Edits to a minibinder against an actinomycete RiboL-PSP-HEPN domain-containing protein

Target sequence: MDRADALLAHAAGAANPLVVDDTRRSALALGVAALDTYLHWALADVPLRQMPSALKGLDVPFGDLVDLSEAMVQNRARIRPKVRARGVLERAILTRTFQSSREVEQAMLMIGIRNAFQKISIRIAPAHKPSDIKDRLNRIVYRRNRIVHEGDLQRQSRPQQIKRETTEAAAIQTDLDWLRTLIVAIDKVLV

Starting binder, 65 residues: SSKKLEKQYKKLIKKLKKAVKKMKKALKSGDEKEYRKAYKFAIKAFFAIVQFIADNEEFLDELYN

The two are predicted to dock like this:
């Protein structure tokens, strides 16, 4: 939770309308990254004695499988098997992205939580329907992608951007506030 | 028993080694279907090893300490 809070605090500072335009555009990307980082951290803490079956469906890079197979035969004495196998698992988790509603649901399944958005819906403040949460998250991710693309275009079309930037800053802050409520709700589901 | 656990552990490592060997062979021959099949076996073997380690941490600590 602390790392996600730090990313959200940084994103909120970047969303300030008194900050330069390029920094404000990065704010929503930082907010989405806070969600992604939180889920990676939560997944890394899953108790391995009770691995959910969805976690066992995670793709593992070929090179890591090769390195592990060779190390376990040749170098068994120097590095504890737990540490080596854990490192392979952690790297495999890092290859995944957990941002869209579908990706969040997959992350929650790998943590061992079924029906994640239904459980989130009764813990998010204010409460709202699972479908509305999914739709809003997906719109925020879509908006983040558009802001990155439009940032490139807007540098070419500078004269009309001041008014749009003020409106966009307020909308970005609203999205960041909501992402915080989403992460808090997910944390409550995970206890 | 300790002997049973050590034998089981070595068997799991052997399964991973065999699956990786098949993956390398499939890459060399360009057989994508065989590569994906062997990859699925390698993933299964990997998670079986992770599960064994999680279930038997004390035994493995004694063996490698």
């Amino acid at each position: 939770m602390d790392r996600a809070d730090a990313l959200l605090a940084h994103a909120a500072g970047a969303a300030n309308p008194l900050v330069v335009d390029d920094t404000r555009r990065s704010a929503l990307a930082l907010g989405v990254a806070a969600l992604d980082t939180y889920l990676h951290w939560a997944l890394a803490d899953v108790p391995l004695r009770q691995m959910p079956s969805a976690l066992k469906g995670l793709d593992v890079p070929f090179g890591d499988l090769v390195d592990l197979s060779e190390a376990m035969v040749q170098n068994r004495a120097r590095i504890r098997p737990k540490v080596r196998a854990r490192g392979v698992l952690e790297r495999a988790i890092l290859t995944r992205t957990f941002q869209s509603s579908r990706e969040v649901e997959q992350a929650m399944l790998m943590i061992g939580i079924r029906n994640a958005f239904q459980k989130i819906s009764i813990r998010i403040a204010p409460a709202h329907k699972p479908s509305d949460i999914k739709d809003r998250l997906n719109r925020i991710v879509y908006r983040r992608n558009r802001i990155v693309h439009e940032g490139d275009l807007q540098r070419q079309s500078r004269p009309q951007q001041i008014k749009r930037e003020t409106t966009e800053a307020a909308a970005i802050q609203t999205d960041l506030d909501w992402l915080r409520t989403l992460i808090v709700a997910i944390d409550k589901v995970l206890v | 028993s300790s002997k049973k656990l050590e034998k089981q552990y070595k068997k799991l490592i052997k399964k991973l080694k065999k699956a990786v060997k098949k993956m390398k062979k499939a890459l060399k021959s360009g057989d994508e279907k065989e590569y994906r099949k062997a990859y699925k076996f390698a993933i299964k073997a990997f998670f079986a090893i992770v599960q064994f380690i999680a279930d038997n941490e004390e035994f493995l600590d004694e063996l490698y300490n």

The site was a largely hydrophobic patch of target helices and loops. The binder's first helix lay along target Phe62, Leu65, Val66, Leu68, Ser69 and Met72. Its second helix met target Val88 and Leu89 and the stretch from Leu48 to Val60, where backbone groups were available for hydrogen bonding. All structures and outcomes here were computed, and none was measured in the lab. Each mutant was built on the running best, initially the starting binder, and compared with it.

The first mutant combined Leu16→Lys, Val20→Ile and Val50→Ala, and the predicted effect was strongly negative. Binder Leu16 had rested on target Leu68 and Ser69, Val20 on target Leu65 and Val66, and Val50 on target Met51. The mutant could not be placed reliably on the target, leaving no new contacts to read. Burying a lysine's charge against a hydrophobic surface may have been costly, but the three edits could not be separated. The starting binder was retained.

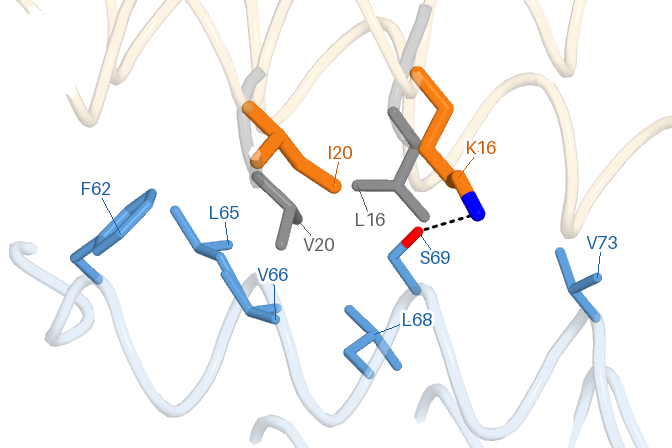
Leu16→Lys and Val20→Ile near target Leu65, Val66, Leu68 and Ser69, with old side chains in gray, new ones in orange and target residues in blue. Only one of the repeated predictions is pictured each time, with dashes for its possible hydrogen bonds; the text follows the consensus of the predictions, so the two can differ.

With Lys17→Tyr, Phe47→Tyr and Ala54→Gly, the modelled interface improved. On the first helix, Lys17 had only grazed target Ser69 and Val73, whereas the tyrosine lay against both. On the second, Tyr47 kept the phenylalanine's contacts with target Met51 and Lys56, exchanged Leu55 and Leu89 for Val60, and hydrogen-bonded to the backbone of Leu58. A ring tipped with a hydroxyl plausibly suited this mix of greasy side chains and exposed backbone. Gly54 gave up most of the alanine's contact with target Leu48 and Arg49. All three edits entered the running best, with none individually credited.

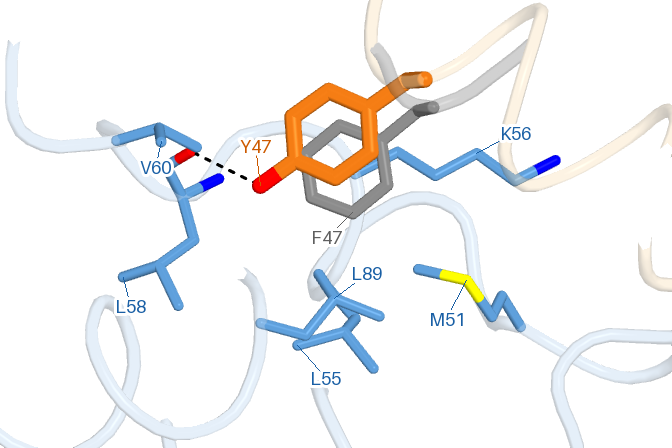
Phe47→Tyr among target Met51, Leu55, Lys56, Leu58, Val60 and Leu89.

Ile13→Glu with Tyr17→Ile left the modelled interface about the same. Binder Glu13 still touched target Met72 but lost Val73, while Ile17 covered both and let go of Ser69. This part of the first helix seemed tolerant, although opposing effects could have cancelled. Neither edit was kept.

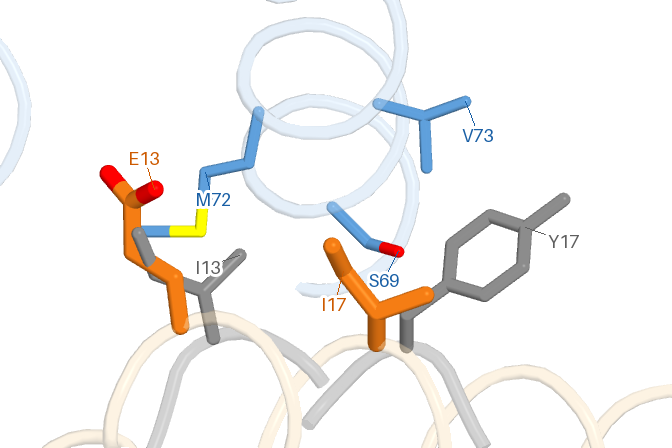
Tyr17→Ile and Ile13→Glu beside target Ser69, Met72 and Val73.

The single edit Tyr39→Trp had a negative predicted effect. On the second helix, Tyr39 had touched target Leu65 and hydrogen-bonded to Asp59 and the backbone of Val60. Tryptophan lay against target Asp59, Val60 and Phe62, but made neither bond and left Leu65. The larger ring apparently could not make up for the lost hydroxyl and altered fit, so tyrosine stayed.

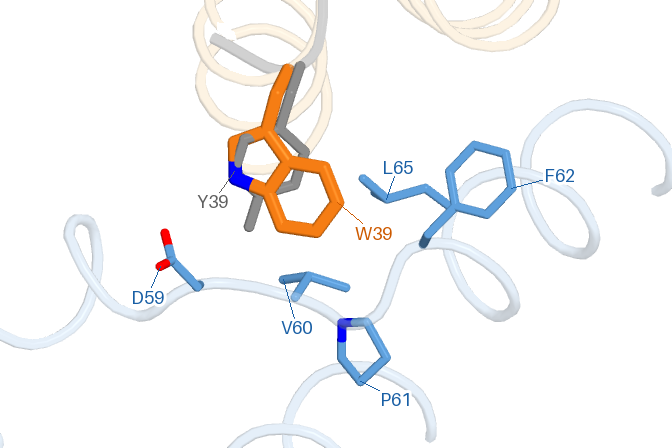
Tyr39→Trp near target Asp59, Val60, Phe62 and Leu65.

The modelled interface improved with Ala42→Gly and Ile43→Asn, both on the second helix. Position 42 had little contact with target Leu65 before or after. Ile43 had leaned on target Val60, and the asparagine instead hydrogen-bonded to that residue's backbone. Binder Tyr39 now rested on Val60, though it lost its bond to Asp59, and binder Tyr47 added a bond to the backbone of target Leu55. A small amide may have matched the loop's backbone better than a hydrocarbon did, but the glycine's share was unknown. This pair was carried into the running best.

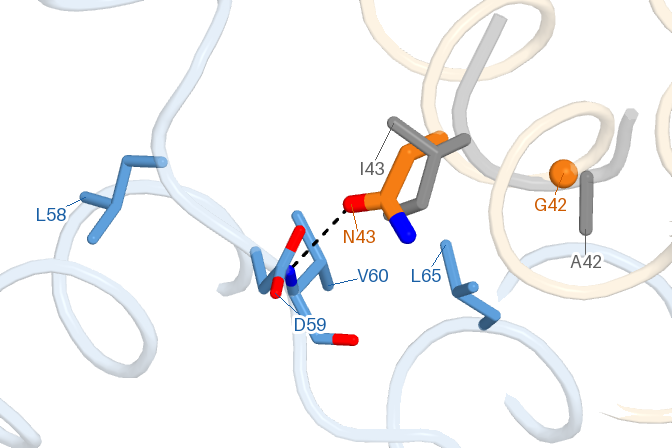
Ile43→Asn and Ala42→Gly beside target Leu58, Asp59, Val60 and Leu65.

Tyr9→Asp, Tyr17→Met and Glu57→Leu together made the modelled interface deteriorate sharply. Binder Tyr9 had brushed target Met72 and Pro81, while the aspartate found no lasting partner. Met17 touched target Val73 as the tyrosine had. On the third helix, Leu57 remained against target Lys82 but could not form the glutamate's salt bridge. Losing that charge pair was one plausible cause, and the mutant was set aside.

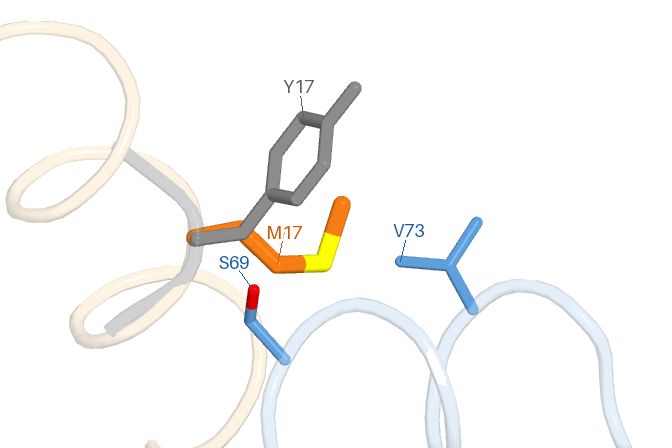
Tyr17→Met beside target Ser69 and Val73.

For Tyr17→Phe, Tyr47→Phe and Glu57→Asp, the predicted effect was negative. Binder Phe17 still met target Val73, and the shorter Asp57 kept the salt bridge to target Lys82 without packing against it. Phe47 filled much the same place as the tyrosine but, lacking a hydroxyl, lost the bonds to the backbone of target Leu55 and Leu58. Binder Asn43 picked up a bond to Leu58, which perhaps compensated only in part. The running best stood.

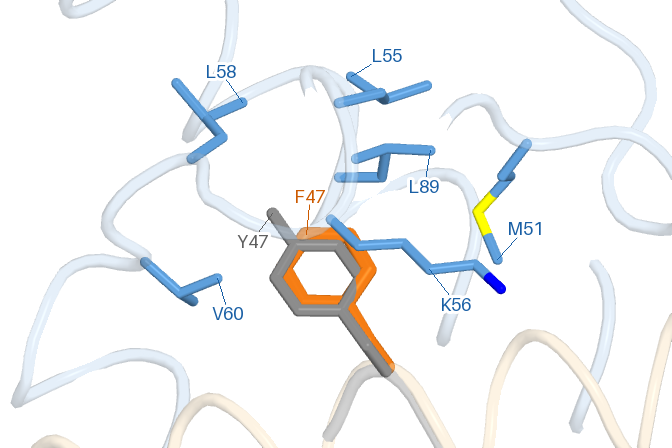
Tyr47→Phe near target Met51, Leu55, Lys56 and Leu58.

A mutant carrying Lys24→Arg, Tyr39→Phe and Phe46→Met had a strongly negative predicted effect. Arg24 preserved the salt bridge to target Glu70 but lost the lysine's contact with Val66. Phe39 kept its packing and dropped the bond to the backbone of target Val60. Binder Phe46 had sat among target Val60, Leu65, Leu68, Val88 and Leu89, and the flexible methionine no longer reached Leu89. Each edit removed something, so the losses may have added up. None was adopted.

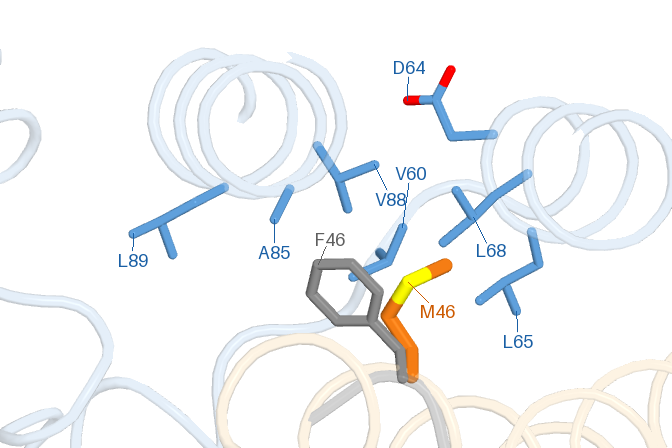
Phe46→Met among target Val60, Leu65, Leu68, Val88 and Leu89.

Leu27→Arg made no appreciable difference to the modelled interface and was not kept. Both side chains, late in the binder's first helix, touched target Phe62. Arginine's long hydrocarbon stem could presumably stand in for leucine while its charge stayed in solvent.

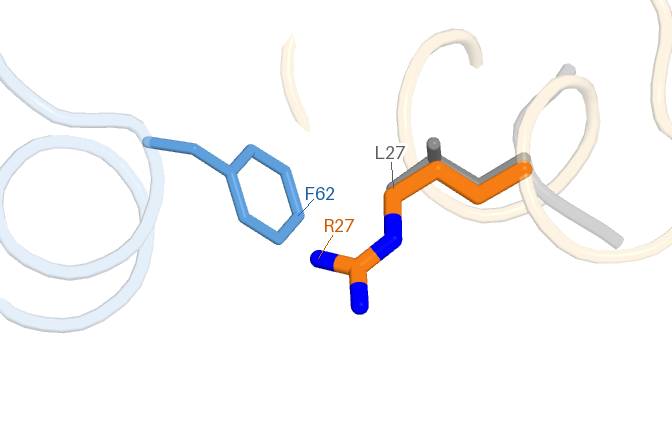
Leu27→Arg beside target Phe62.

With Gly54→Asp alone, the modelled interface deteriorated badly. The glycine, near the end of the second helix, had bonded to target Arg49 through its own backbone. Aspartate pressed against target Leu48 and Arg49 and bonded to the arginine's backbone, but formed no salt bridge. Meanwhile binder Gln51 lost its bond to that backbone, and binder Tyr47 lost its packing on target Leu58. A charged group in this close space probably disturbed its neighbours, and glycine was retained.

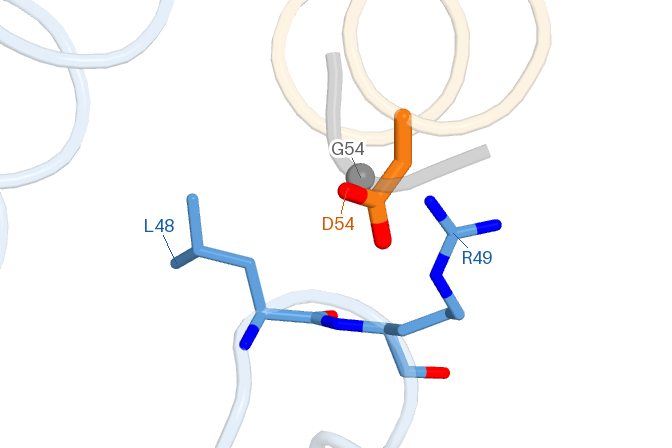
Gly54→Asp against target Leu48 and Arg49.

The reversion Gly54→Ala was about neutral in its predicted effect. The methyl group touched target Leu48 and Arg49 in place of the glycine's backbone bond. A small, uncharged side chain seemed to fit, which also suggested that the earlier gain had owed more to the two tyrosines than to this glycine. The running best kept Gly54.

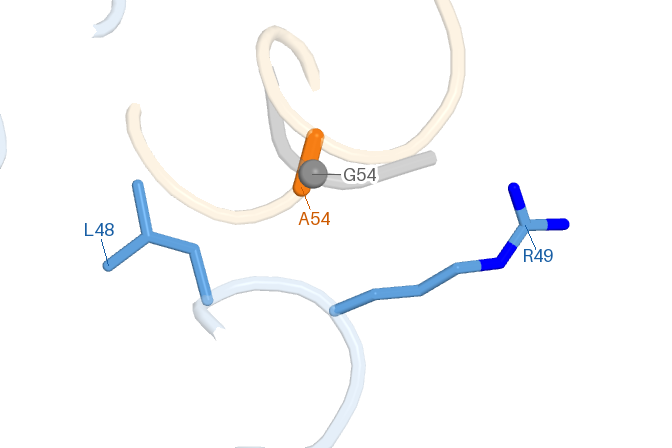
Gly54→Ala against target Leu48 and Arg49.

After Leu27→Met, the modelled interface was essentially unchanged. Methionine lay on target Phe62 just as leucine and arginine had, consistent with an undemanding position at the rim of the site. Leucine stayed.

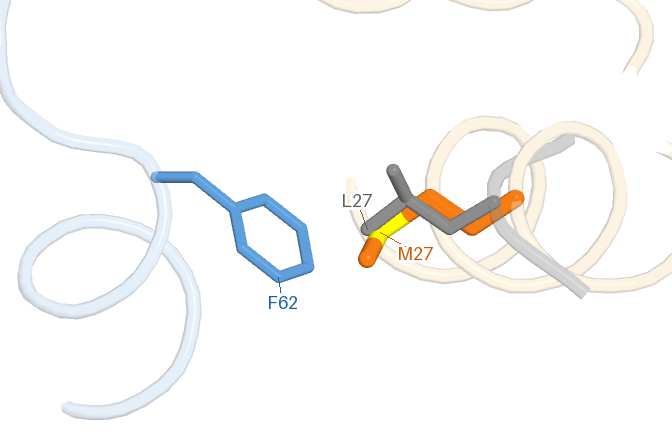
Leu27→Met beside target Phe62.

The predicted effect of Tyr47→Phe, Ile53→Val and Asp55→Met was strongly negative. Binder Phe47 again lacked the bonds to the backbone of target Leu55 and Leu58. The shorter Val53 held target Lys82 but lost Pro81, and binder position 55 scarcely reached target Arg49 with either side chain. Binder Gln51 also lost its bond to the Arg49 backbone. Weakening several points along the second helix at once may have explained the size of the drop. The edits were discarded.

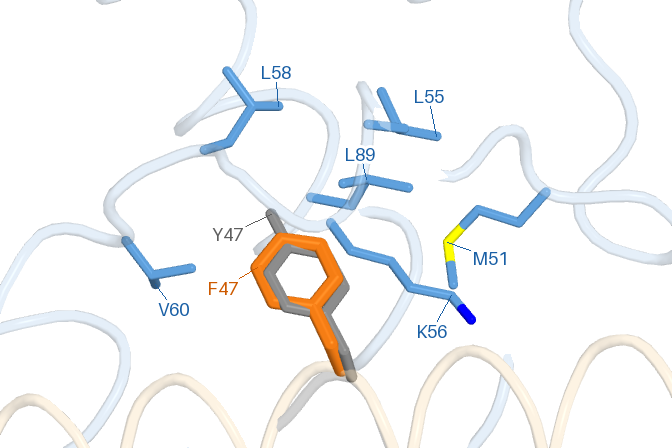
Tyr47→Phe among target Leu55, Leu58, Val60 and Leu89.

Val20→Met and Glu57→Tyr caused a large deterioration in the modelled interface. Binder Val20 had nestled against target Leu65, Val66 and Ser69, and the longer methionine lost Leu65. Tyr57 still lay on target Lys82 but replaced the salt bridge with a hydrogen bond. Either a poorer fit at position 20 or the missing charge at 57 could have been responsible, and neither edit went forward.

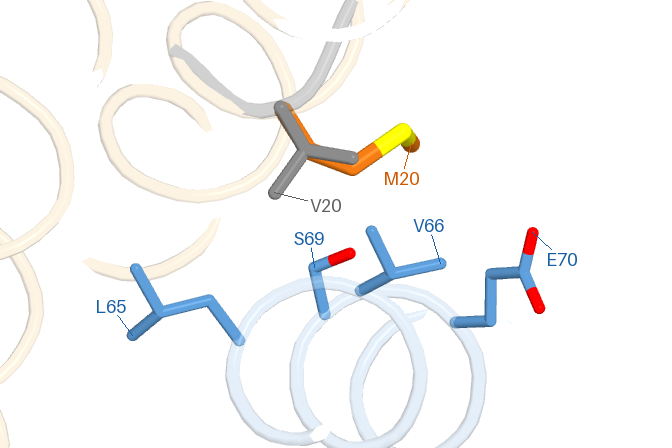
Val20→Met near target Leu65, Val66, Ser69 and Glu70.

Combining Leu27→Met, Phe46→Ser and Gly54→Tyr gave a strongly negative predicted effect. No dependable binding arrangement emerged. Met27, facing target Phe62, had been tolerated alone, which pointed to the other two edits. Serine would have left the hydrophobic hollow around target Leu65, Leu68 and Val88 unfilled, and tyrosine may have crowded target Leu48 and Arg49. The running best was unchanged.

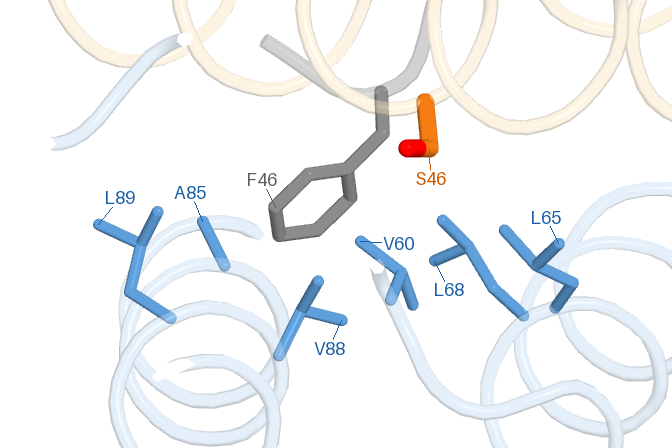
Phe46→Ser near target Val60, Leu65, Leu68, Ala85, Val88 and Leu89.

With Val50→Ala on its own, the modelled interface improved. The valine had pressed on target Leu48 and Met51, whereas alanine only skimmed those residues and Ala85. Binder Phe46, one helical turn away, gained contact with target Ala85. Removing bulk may have let the second helix seat more comfortably. This edit had also been in the first mutant, whose decline now seemed more likely to have come from position 16 or 20, although the background differed. Ala50 joined the running best.

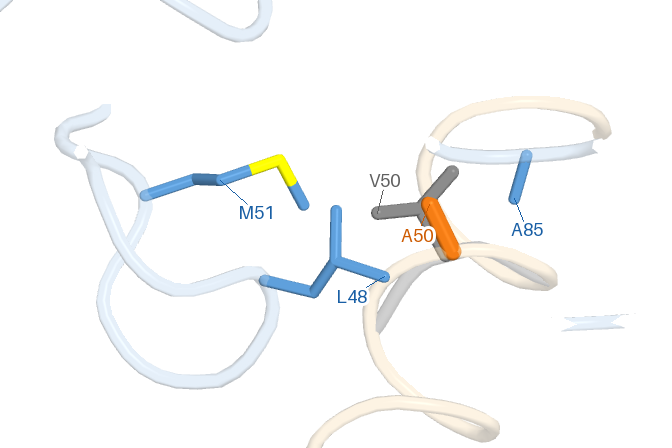
Val50→Ala beside target Leu48, Met51 and Ala85.

Under Tyr17→Asp, Tyr47→Phe and Ile53→Phe, the modelled interface deteriorated. Binder Asp17 still touched target Val73, though a carboxylate is a poor partner for valine. Phe53 added target Ala85 to the isoleucine's contacts with Pro81 and Lys82. Phe47 gained packing on target Leu55 and Leu89 but again forfeited the backbone bonds. Every mutant with Tyr47→Phe had declined, implicating the hydroxyl, although that edit was never tested alone. These edits were dropped.

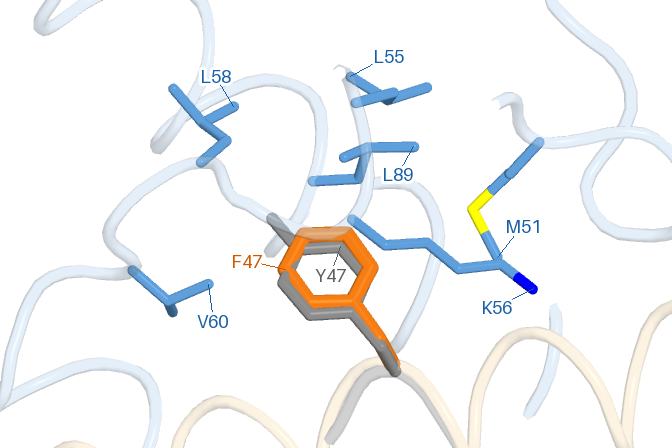
Tyr47→Phe near target Leu55, Lys56, Leu58 and Leu89.

The best design overall carried Lys17→Tyr, Ala42→Gly, Ile43→Asn, Phe47→Tyr, Val50→Ala and Ala54→Gly. Its interface was modelled with confidence and was predicted to be far better than that of the starting binder.

Final binder: SSKKLEKQYKKLIKKLYKAVKKMKKALKSGDEKEYRKAYKFGNKAFYAIAQFIGDNEEFLDELYN

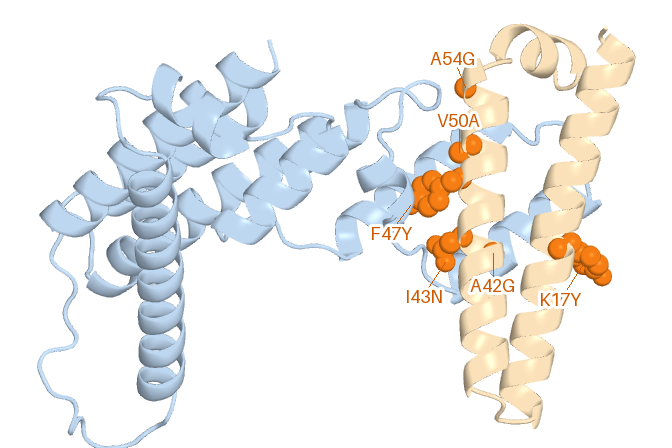
The whole final complex, with the target in pale blue, the binder in pale orange and side chains that differ from the start as orange spheres.

For this target, the predictions favored a hydrophobic center bordered by hydrogen bonds to backbone. Binder Phe46, Leu16 and Val20 covered the surface around target Leu65 and Leu68, while Tyr39, Asn43 and Tyr47 supplied polar groups to the target backbone from Leu55 to Val60. They also favored alanine over valine at binder position 50, glycine or alanine at 54, isoleucine at 53, and an acid at 57 opposite target Lys82. Binder Lys24 paired with target Glu70, and positions 13, 17 and 27 appeared more forgiving.

The clearest things to avoid, each predicted to be harmful alone, were tryptophan at binder position 39 and aspartate at 54. Evidence from combined edits also argued, less firmly, against a charge at 16, a larger side chain at 20, losing the ring at 46, removing the hydroxyl at 39 or 47, and neutralizing 57.